Q: The target is an HTH LytTR-type domain-containing protein from Runella.

Target sequence: MNTFPSPPSTLSILRNKIRVPLSSIVRLEADKNYTYIILNDGRRLMTSRNLGSYQTELPESFVRVNKGCFLNLYYLNRRQGRQLLLSDGSVIPLARRKIKLLKSLSSSFV

Starting nanobody: QVQLQESGGGLVQPGGSLRLSCAASGTGSSLFPAGWYRQAPGKERELVASINGGGRTTYAESVEGRFTISRDNVKNTLYLQMNSLKPEDTAMYYCRDDFLDSWGQGTQVTVSS

A model of the two together, with the target as the first chain:
Amino acid sequence: MNTFPSPPSTLSILRNKIRVPLSSIVRLEADKNYTYIILNDGRRLMTSRNLGSYQTELPESFVRVNKGCFLNLYYLNRRQGRQLLLSDGSVIPLARRKIKLLKSLSSSFV
Amino acid sequence: QVQLQESGGGLVQPGGSLRLSCAASGTGSSLFPAGWYRQAPGKERELVASINGGGRTTYAESVEGRFTISRDNVKNTLYLQMNSLKPEDTAMYYCRDDFLDSWGQGTQVTVSS
């Protein structure tokens, strides 16, 4: 019987030289041609890949909330209008077109 | 639009227990993230317990160790188990869907000997 492994719990960067626990990632942010991975301890890891290239490597808890940001919903404390308030104290804008998406995901998230 | 209905309040003696429930109905509510808040007469409404998007719970210092917040995803219901109740826990308790910024109507908890 072939069993396949569970989805990875880490994000690999720098050609697999660095593995970052997905649970430690608050969000990914675009900055021009770079992507910053923002960790729950405040560190920022820079990569040379564009933000969209991460879409297929991120689990469903990461949502593209605006043009420049994938947010890990595990760190979402509250929404006030189009502002998302995170557990690290950050405030991230939510694109209006993404409100329906977040509402639908919130019903399925544990 | 979402509707939140609290229940489970009442009169209880010091040292007793109550379990509050908050049922969510309507489009789009998951009680995620969500919390319980309370307001005693003459005081500001304060956070009692919350559960964020990752299931991480936070408690007010005055209730930590005595209260437990939980969520039943099947019933779409948020709970607050309140143990070792004290007279200072007397308040109107409100459920809030912290994503939708929606409040319930509240349920009264009175702790009196």
């Amino acid at each position: 019987m072939n069993t396949f492994p569970s989805p990875p719990s880490t994000l690999s960067i720098l050609r697999n030289k660095i593995r970052v626990p997905l649970s430690s990632i608050v969000r990914l942010e675009a900055d021009k041609n770079y992507t910053y991975i923002i960790l729950n301890d405040g560190r920022r890891l820079m990569t040379s890949r564009n933000l969209g290239s991460y879409q297929t490597e991120l689990p469903e808890s990461f949502v593209r909330v605006n043009k420049g940001c994938f947010l890990n919903l595990y760190y979402l404390n509250r929404r006030q209008g189009r502002q998302l308030l995170l557990s690290d104290g950050s405030v991230i804008p939510l694109a209006r077109r993404k409100i329906k998406l977040l509402k639908s995901l919130s019903s399925s998230f544990v | 639009q979402v509707q939140l209905q609290e229940s489970g309040g009442g009169l209880v003696q010091p040292g007793g227990s109550l379990r509050l429930s908050c049922a969510a109905s309507g489009t789009g509510s998951s009680l995620f993230p969500a919390g319980w808040y309370r307001q005693a007469p003459g005081k500001e409404r304060e956070l009692v317990a919350s559960i964020n998007g990752g299931g991480r719970t936070t408690y007010a210092e005055s209730v930590e160790g005595r209260f437990t917040i939980s969520r039943d995803n099947v019933k779409n219901t948020l709970y607050l188990q309140m143990n070792s109740l004290k007279p200072e826990d007397t308040a109107m308790y409100y459920c809030r869907d912290d994503f939708l910024d929606s409040w319930g109507q509240g349920t009264q908890v009175t702790v009196s000997s």

A: Every structure and outcome here is a computed prediction, with no lab measurement behind it.

Q: The first trial changes binder Ser30 to Asn and Asn52 to Gln, numbering each chain sequentially. Does that give the target a stronger partner?

A: No, a weaker one is predicted. Binder Ser30, in CDR1, hydrogen-bonds to the backbone of target Ser106, and Asn52, in CDR2, to target Asn77. The variant cannot be placed reliably, and neither edit can be blamed alone. The starting design remains the parent, the best so far, on which each trial builds.

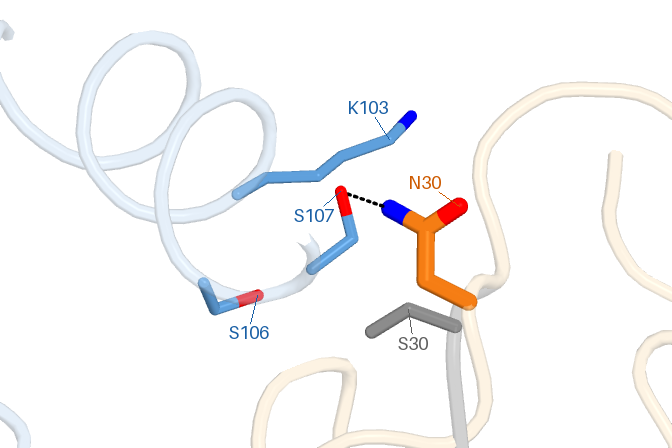
Ser30 to Asn, old side chain gray and new orange, with target Lys103, Ser106 and Ser107 in blue. Here and below, any dashes link polar atoms that lie close in one sampled model; the text goes by what most predictions agree on, which may be fewer bonds.

Q: Suppose Gly55 to Ile is introduced. Is binding predicted to drop?

A: Yes, it is predicted to drop. This CDR2 glycine has no consistent target contact and the variant's placement is uncertain, so contacts offer no explanation. The loop may need glycine's flexibility.

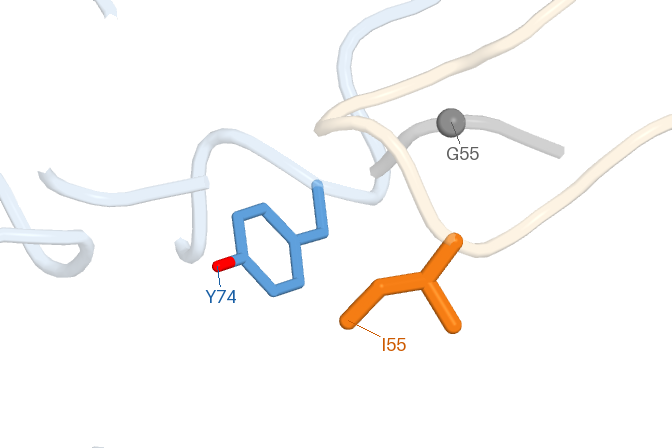
Gly55 to Ile, with target Tyr74.

Q: With Asn52 to Trp and Phe99 to Asp, would the complex be more or less stable?

A: Less stable, as modelled. In the parent, CDR3's Phe99 rests against target Leu76, Arg79, Leu102 and Lys103. A charge may suit that largely greasy patch poorly, or tryptophan may disrupt the bond to target Asn77. No dependable structure tells these apart.

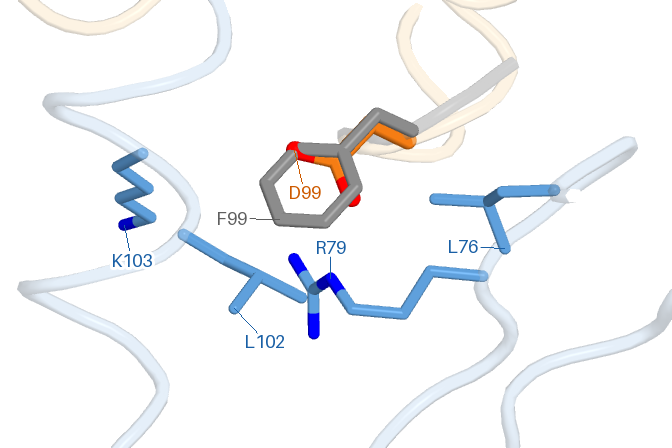
Phe99 to Asp, laid onto the parent's pose, with target Leu76, Arg79, Leu102 and Lys103.

Q: What is the expected effect of Asn52 to Leu with Asp98 to Ser?

A: They are expected to diminish binding. Leucine's side chain cannot hydrogen-bond to target Asn77, and serine removes a negative CDR3 charge lying against target Arg78. Either could matter, though the new contacts are uncertain.

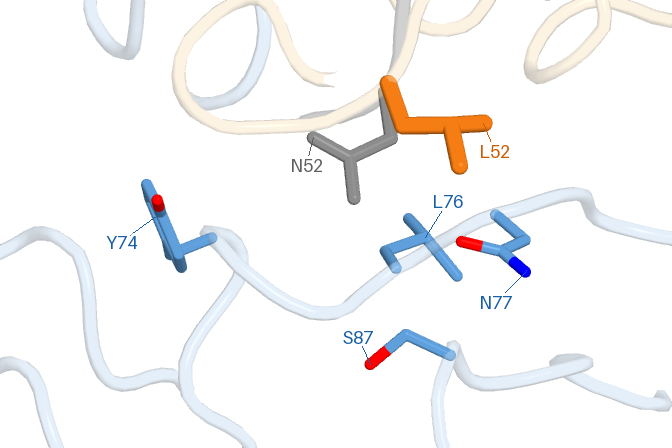
Asn52 to Leu, with target Tyr74, Leu76, Asn77 and Ser87.

Q: Do Pro33 to Ala and Gly54 to Leu make a stronger partner than the parent?

A: Yes, a stronger one is predicted, and both edits carry forward. Binder Ala33 keeps proline's contact with target Leu76 but not Asn77. Binder Leu54 trades glycine's backbone hydrogen bond to target Tyr74 for packing against Tyr74 and Tyr75, plausibly covering their rings.

The binder also shifts: its Phe32 leaves target Phe109 for Ser61, Leu73 and Tyr74, and its Ser30 and Gly53 lose their bonds to target Ser106 and Leu76. This trial does not separate the two edits.

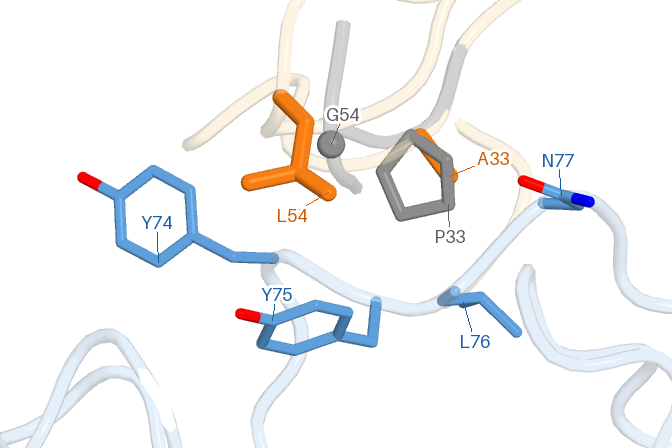
Gly54 to Leu and Pro33 to Ala, the old binder laid onto the new pose, with target Tyr74, Tyr75, Leu76 and Asn77.

Q: Is Phe32 to Leu predicted to lower binding?

A: No, binding is predicted to rise, and this becomes the parent. The smaller CDR1 side chain still meets target Leu73 and Tyr74 but leaves Ser61, while binder Asp98 gains a hydrogen bond to the backbone of target Arg79. Leucine may fit this hydrophobic spot more easily than a rigid ring.

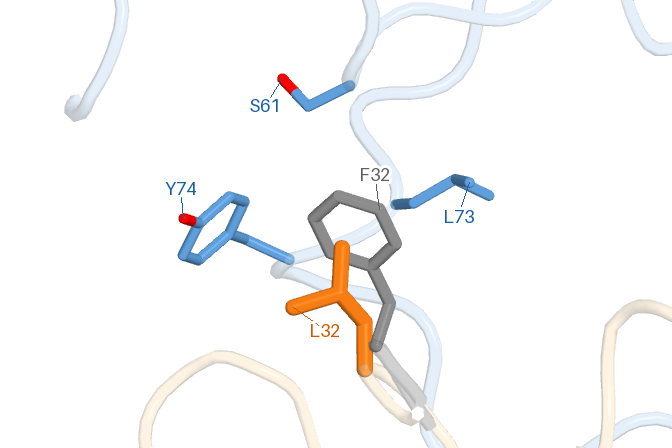
Phe32 to Leu, with target Ser61, Leu73 and Tyr74.

Q: Would Gly53 to Val make the complex more or less stable?

A: Far less stable, by prediction. Binder Gly53 now shares a backbone hydrogen bond with target Tyr74. So close an approach probably leaves no room for a branched side chain, although the variant yields no trustworthy pose.

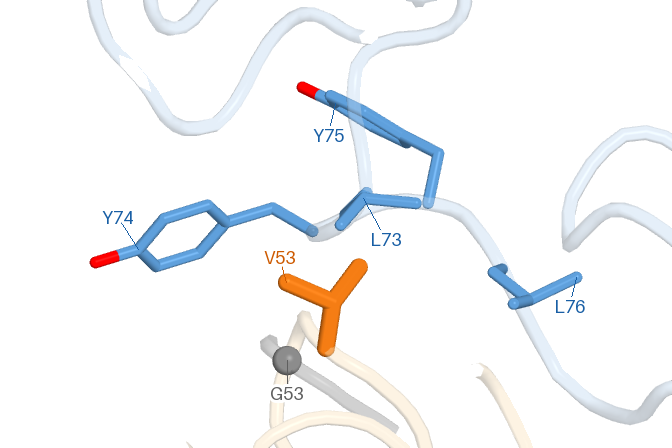
Gly53 to Val, laid onto the parent's pose, with target Leu73, Tyr74, Tyr75 and Leu76.

Q: What should Arg56 to Lys with Asp98 to Glu do to binding?

A: They are expected to enhance it, and both join the parent. In CDR2, Arg56 only grazes target Asn77 and Ser87, and lysine makes no lasting contact. Binder Glu98, like aspartate, lies against target Arg78 and bonds to the backbone of Arg79. Such similar contacts do not explain the gain.

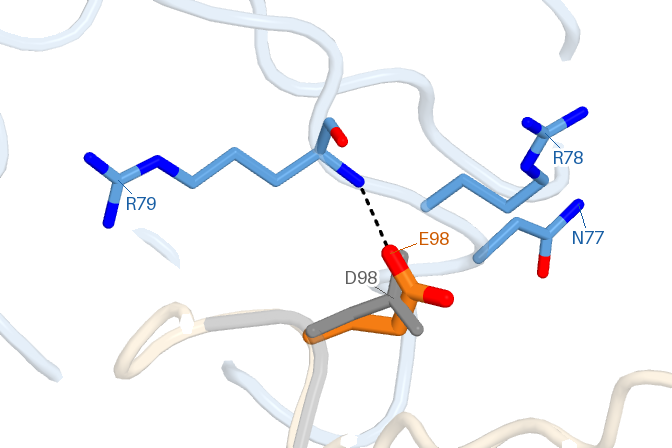
Asp98 to Glu, with target Asn77, Arg78 and Arg79.

Q: Does the target get a stronger partner from Leu54 to Arg and Asp101 to Gly?

A: No, the prediction is a weaker one. Arginine still lies against target Tyr74 and Tyr75, and adds hydrogen bonds to both. In CDR3, glycine loses Asp101's faint contact with target Ser106. Binder Leu100 gains a backbone bond to target Arg79, but binder Phe99 loses target Leu84. That loss, a partly buried charge or a looser loop might outweigh the added bonds.

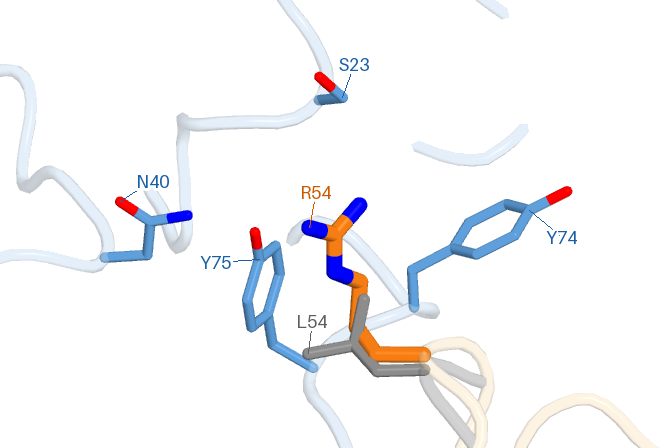
Leu54 to Arg, with target Ser23, Asn40, Tyr74 and Tyr75.

Q: Assume Asn52 to Arg and Leu54 to Asn go in. Does predicted binding fall?

A: Yes, it is predicted to fall sharply. No reliable arrangement emerges, but bulky arginine may spoil the bond to target Asn77, and polar asparagine may cover target Tyr74 and Tyr75 poorly.

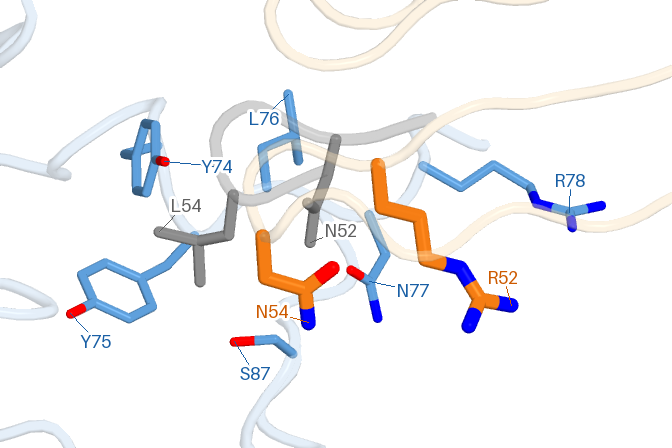
Asn52 to Arg and Leu54 to Asn, with target Tyr74 through Arg78 and Ser87.

Q: Is the complex more or less stable with Ala33 to Ser and Leu54 to Tyr?

A: It is modelled as less stable. Both keep their earlier packing. Serine adds hydrogen bonds to the backbone of target Leu76 and Asn77, and tyrosine to target Asn72 and the backbone of Ser23. However, binder Leu32 loses target Leu73. The new bonds may not repay that loss and the cost of stripping water from polar groups.

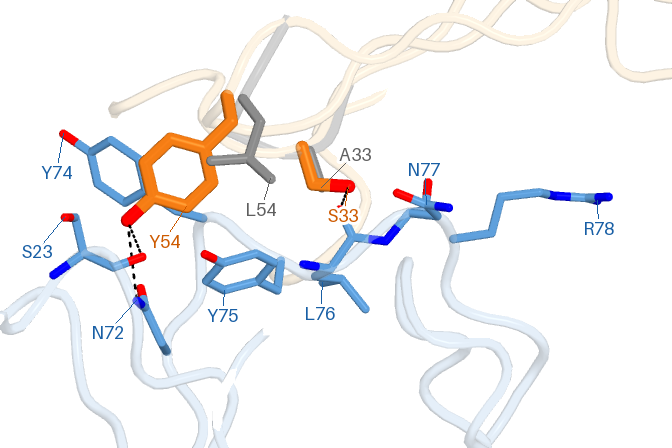
Leu54 to Tyr and Ala33 to Ser, with target Ser23, Asn72 and Tyr74 through Arg78.

Q: What effect is expected from Leu54 to Ile?

A: Essentially no effect is expected, so the parent keeps leucine. Isoleucine also covers target Tyr74 and Tyr75, and backbone bonds appear from it to Tyr74 and from binder Val2 to target Ser107. Either aliphatic shape seems to serve.

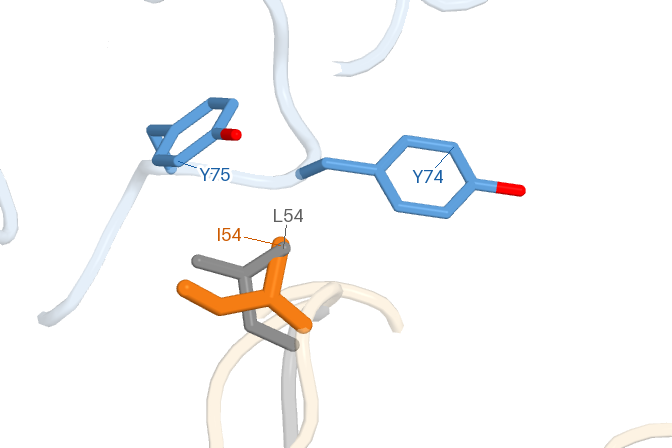
Leu54 to Ile, with target Tyr74 and Tyr75.

Q: Would Asn52 to Lys with Leu54 to Ser make a stronger partner?

A: No, a much weaker one is predicted. The variant's contacts are uncertain. Lysine may be too long to replace asparagine against target Asn77, and serine offers little surface to the target's two tyrosines.

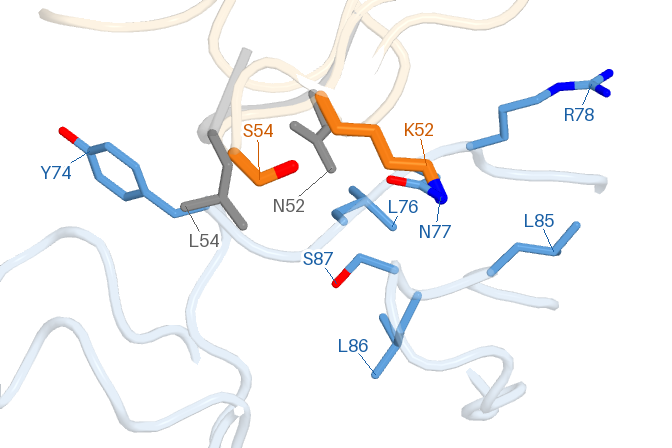
Asn52 to Lys and Leu54 to Ser, laid onto the parent's pose, with target residues including Tyr74, Asn77 and Ser87.

Q: With Ala33 to Pro, is binding predicted to drop?

A: Yes, restoring proline lowers predicted binding. Both residues touch target Leu76, but binder Gly53 and Arg96 lose their bonds to target Tyr74 and Arg79, and binder Leu47 leaves target Arg78. New contacts from binder Asn73 and Leu100 to target Tyr74 and Leu102 apparently do not compensate. This isolates a benefit of alanine, perhaps because proline's ring constrains how the loops settle.

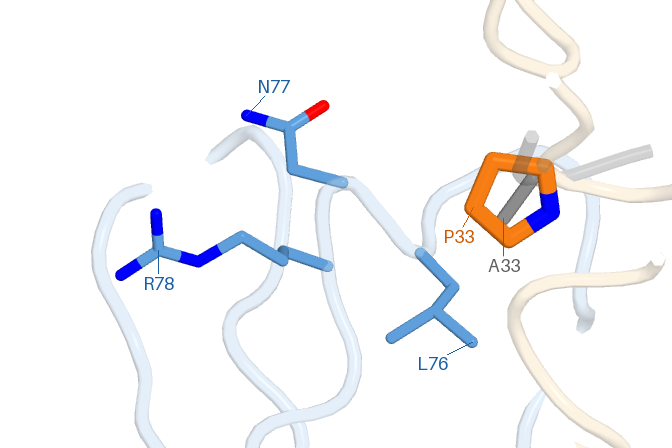
Ala33 to Pro, with target Leu76, Asn77 and Arg78.

Q: Would Asn52 to Trp and Glu98 to Trp leave the complex more or less stable?

A: Much less stable, as computed. Large rings replace the binder's hydrogen-bonding partners for target Asn77 and Arg79, and a negative charge beside target Arg78 disappears. Crowding is plausible, but there is no firm pose to show it.

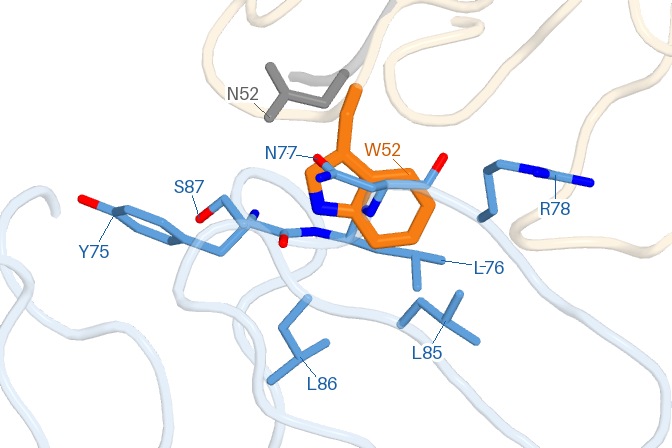
Asn52 to Trp, laid onto the parent's pose, with target Tyr75 through Arg78 and Leu85 through Ser87.

Q: How are Asn52 to Thr and Phe99 to Leu expected to affect binding?

A: They are expected to diminish it greatly. Threonine touches target Asn77 without the hydrogen bond. Leucine keeps target Leu73, Leu76 and Leu102 and the backbone bond to Arg79, but loses Val63, Val65 and Leu84, suggesting an underfilled pocket. The binder shifts: its Leu100 meets target Leu102, while its Val2 and Gly53 lose backbone bonds to target Leu105 and Tyr74. Either edit could be responsible.

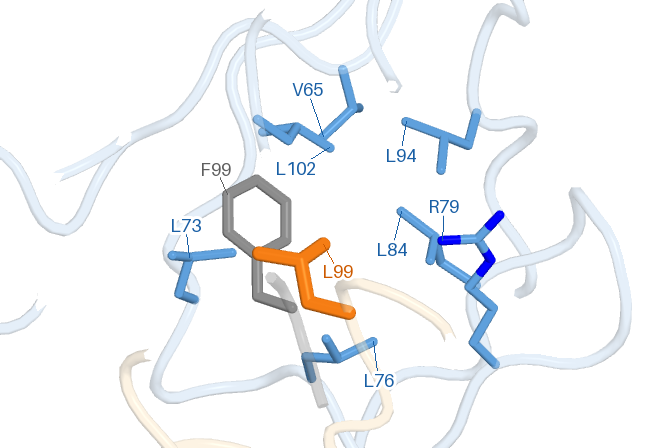
Phe99 to Leu, with target Val65, Leu73, Leu76, Arg79, Leu84, Leu94 and Leu102.

Q: Which design is best overall?

A: The one carrying Phe32 to Leu, Pro33 to Ala, Gly54 to Leu, Arg56 to Lys and Asp98 to Glu. Its interface is confidently modelled, and its predicted binding is far better than the start's.

Final sequence: QVQLQESGGGLVQPGGSLRLSCAASGTGSSLLAAGWYRQAPGKERELVASINGLGKTTYAESVEGRFTISRDNVKNTLYLQMNSLKPEDTAMYYCRDEFLDSWGQGTQVTVSS

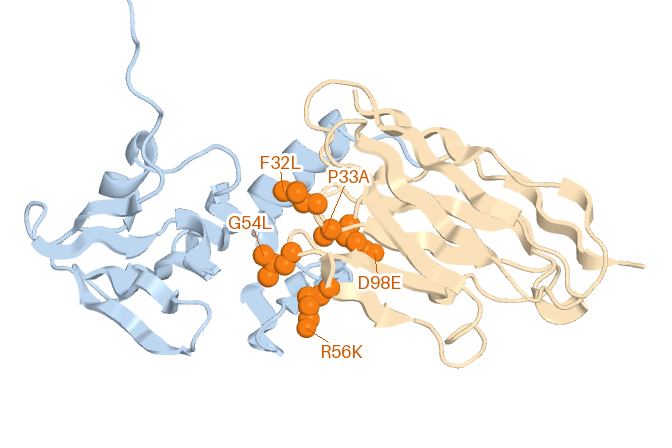
The final complex, target pale blue and binder pale orange, with side chains that differ from the start as orange spheres.

Q: What does this target want from a binder?

A: The predictions favor hydrophobic packing: binder Phe99 among target Val63, Val65, Leu73, Leu76, Leu84 and Leu102, binder Leu32 against target Leu73 and Tyr74, and leucine or isoleucine at 54 over target Tyr74 and Tyr75. They favor small binder residues, Ala33 and Gly53, beside target Leu76 and Tyr74. Polar anchors come from binder Asn52 at target Asn77 and binder Glu98 at target Arg78 and Arg79.

They disfavor proline at binder position 33 and branched replacements for Gly53 or Gly55. Every variant replacing binder Asn52 or Phe99, or putting a polar side chain at 54, also fares worse, though always alongside a second edit. Extra hydrogen bonds alone do not ensure better predicted binding.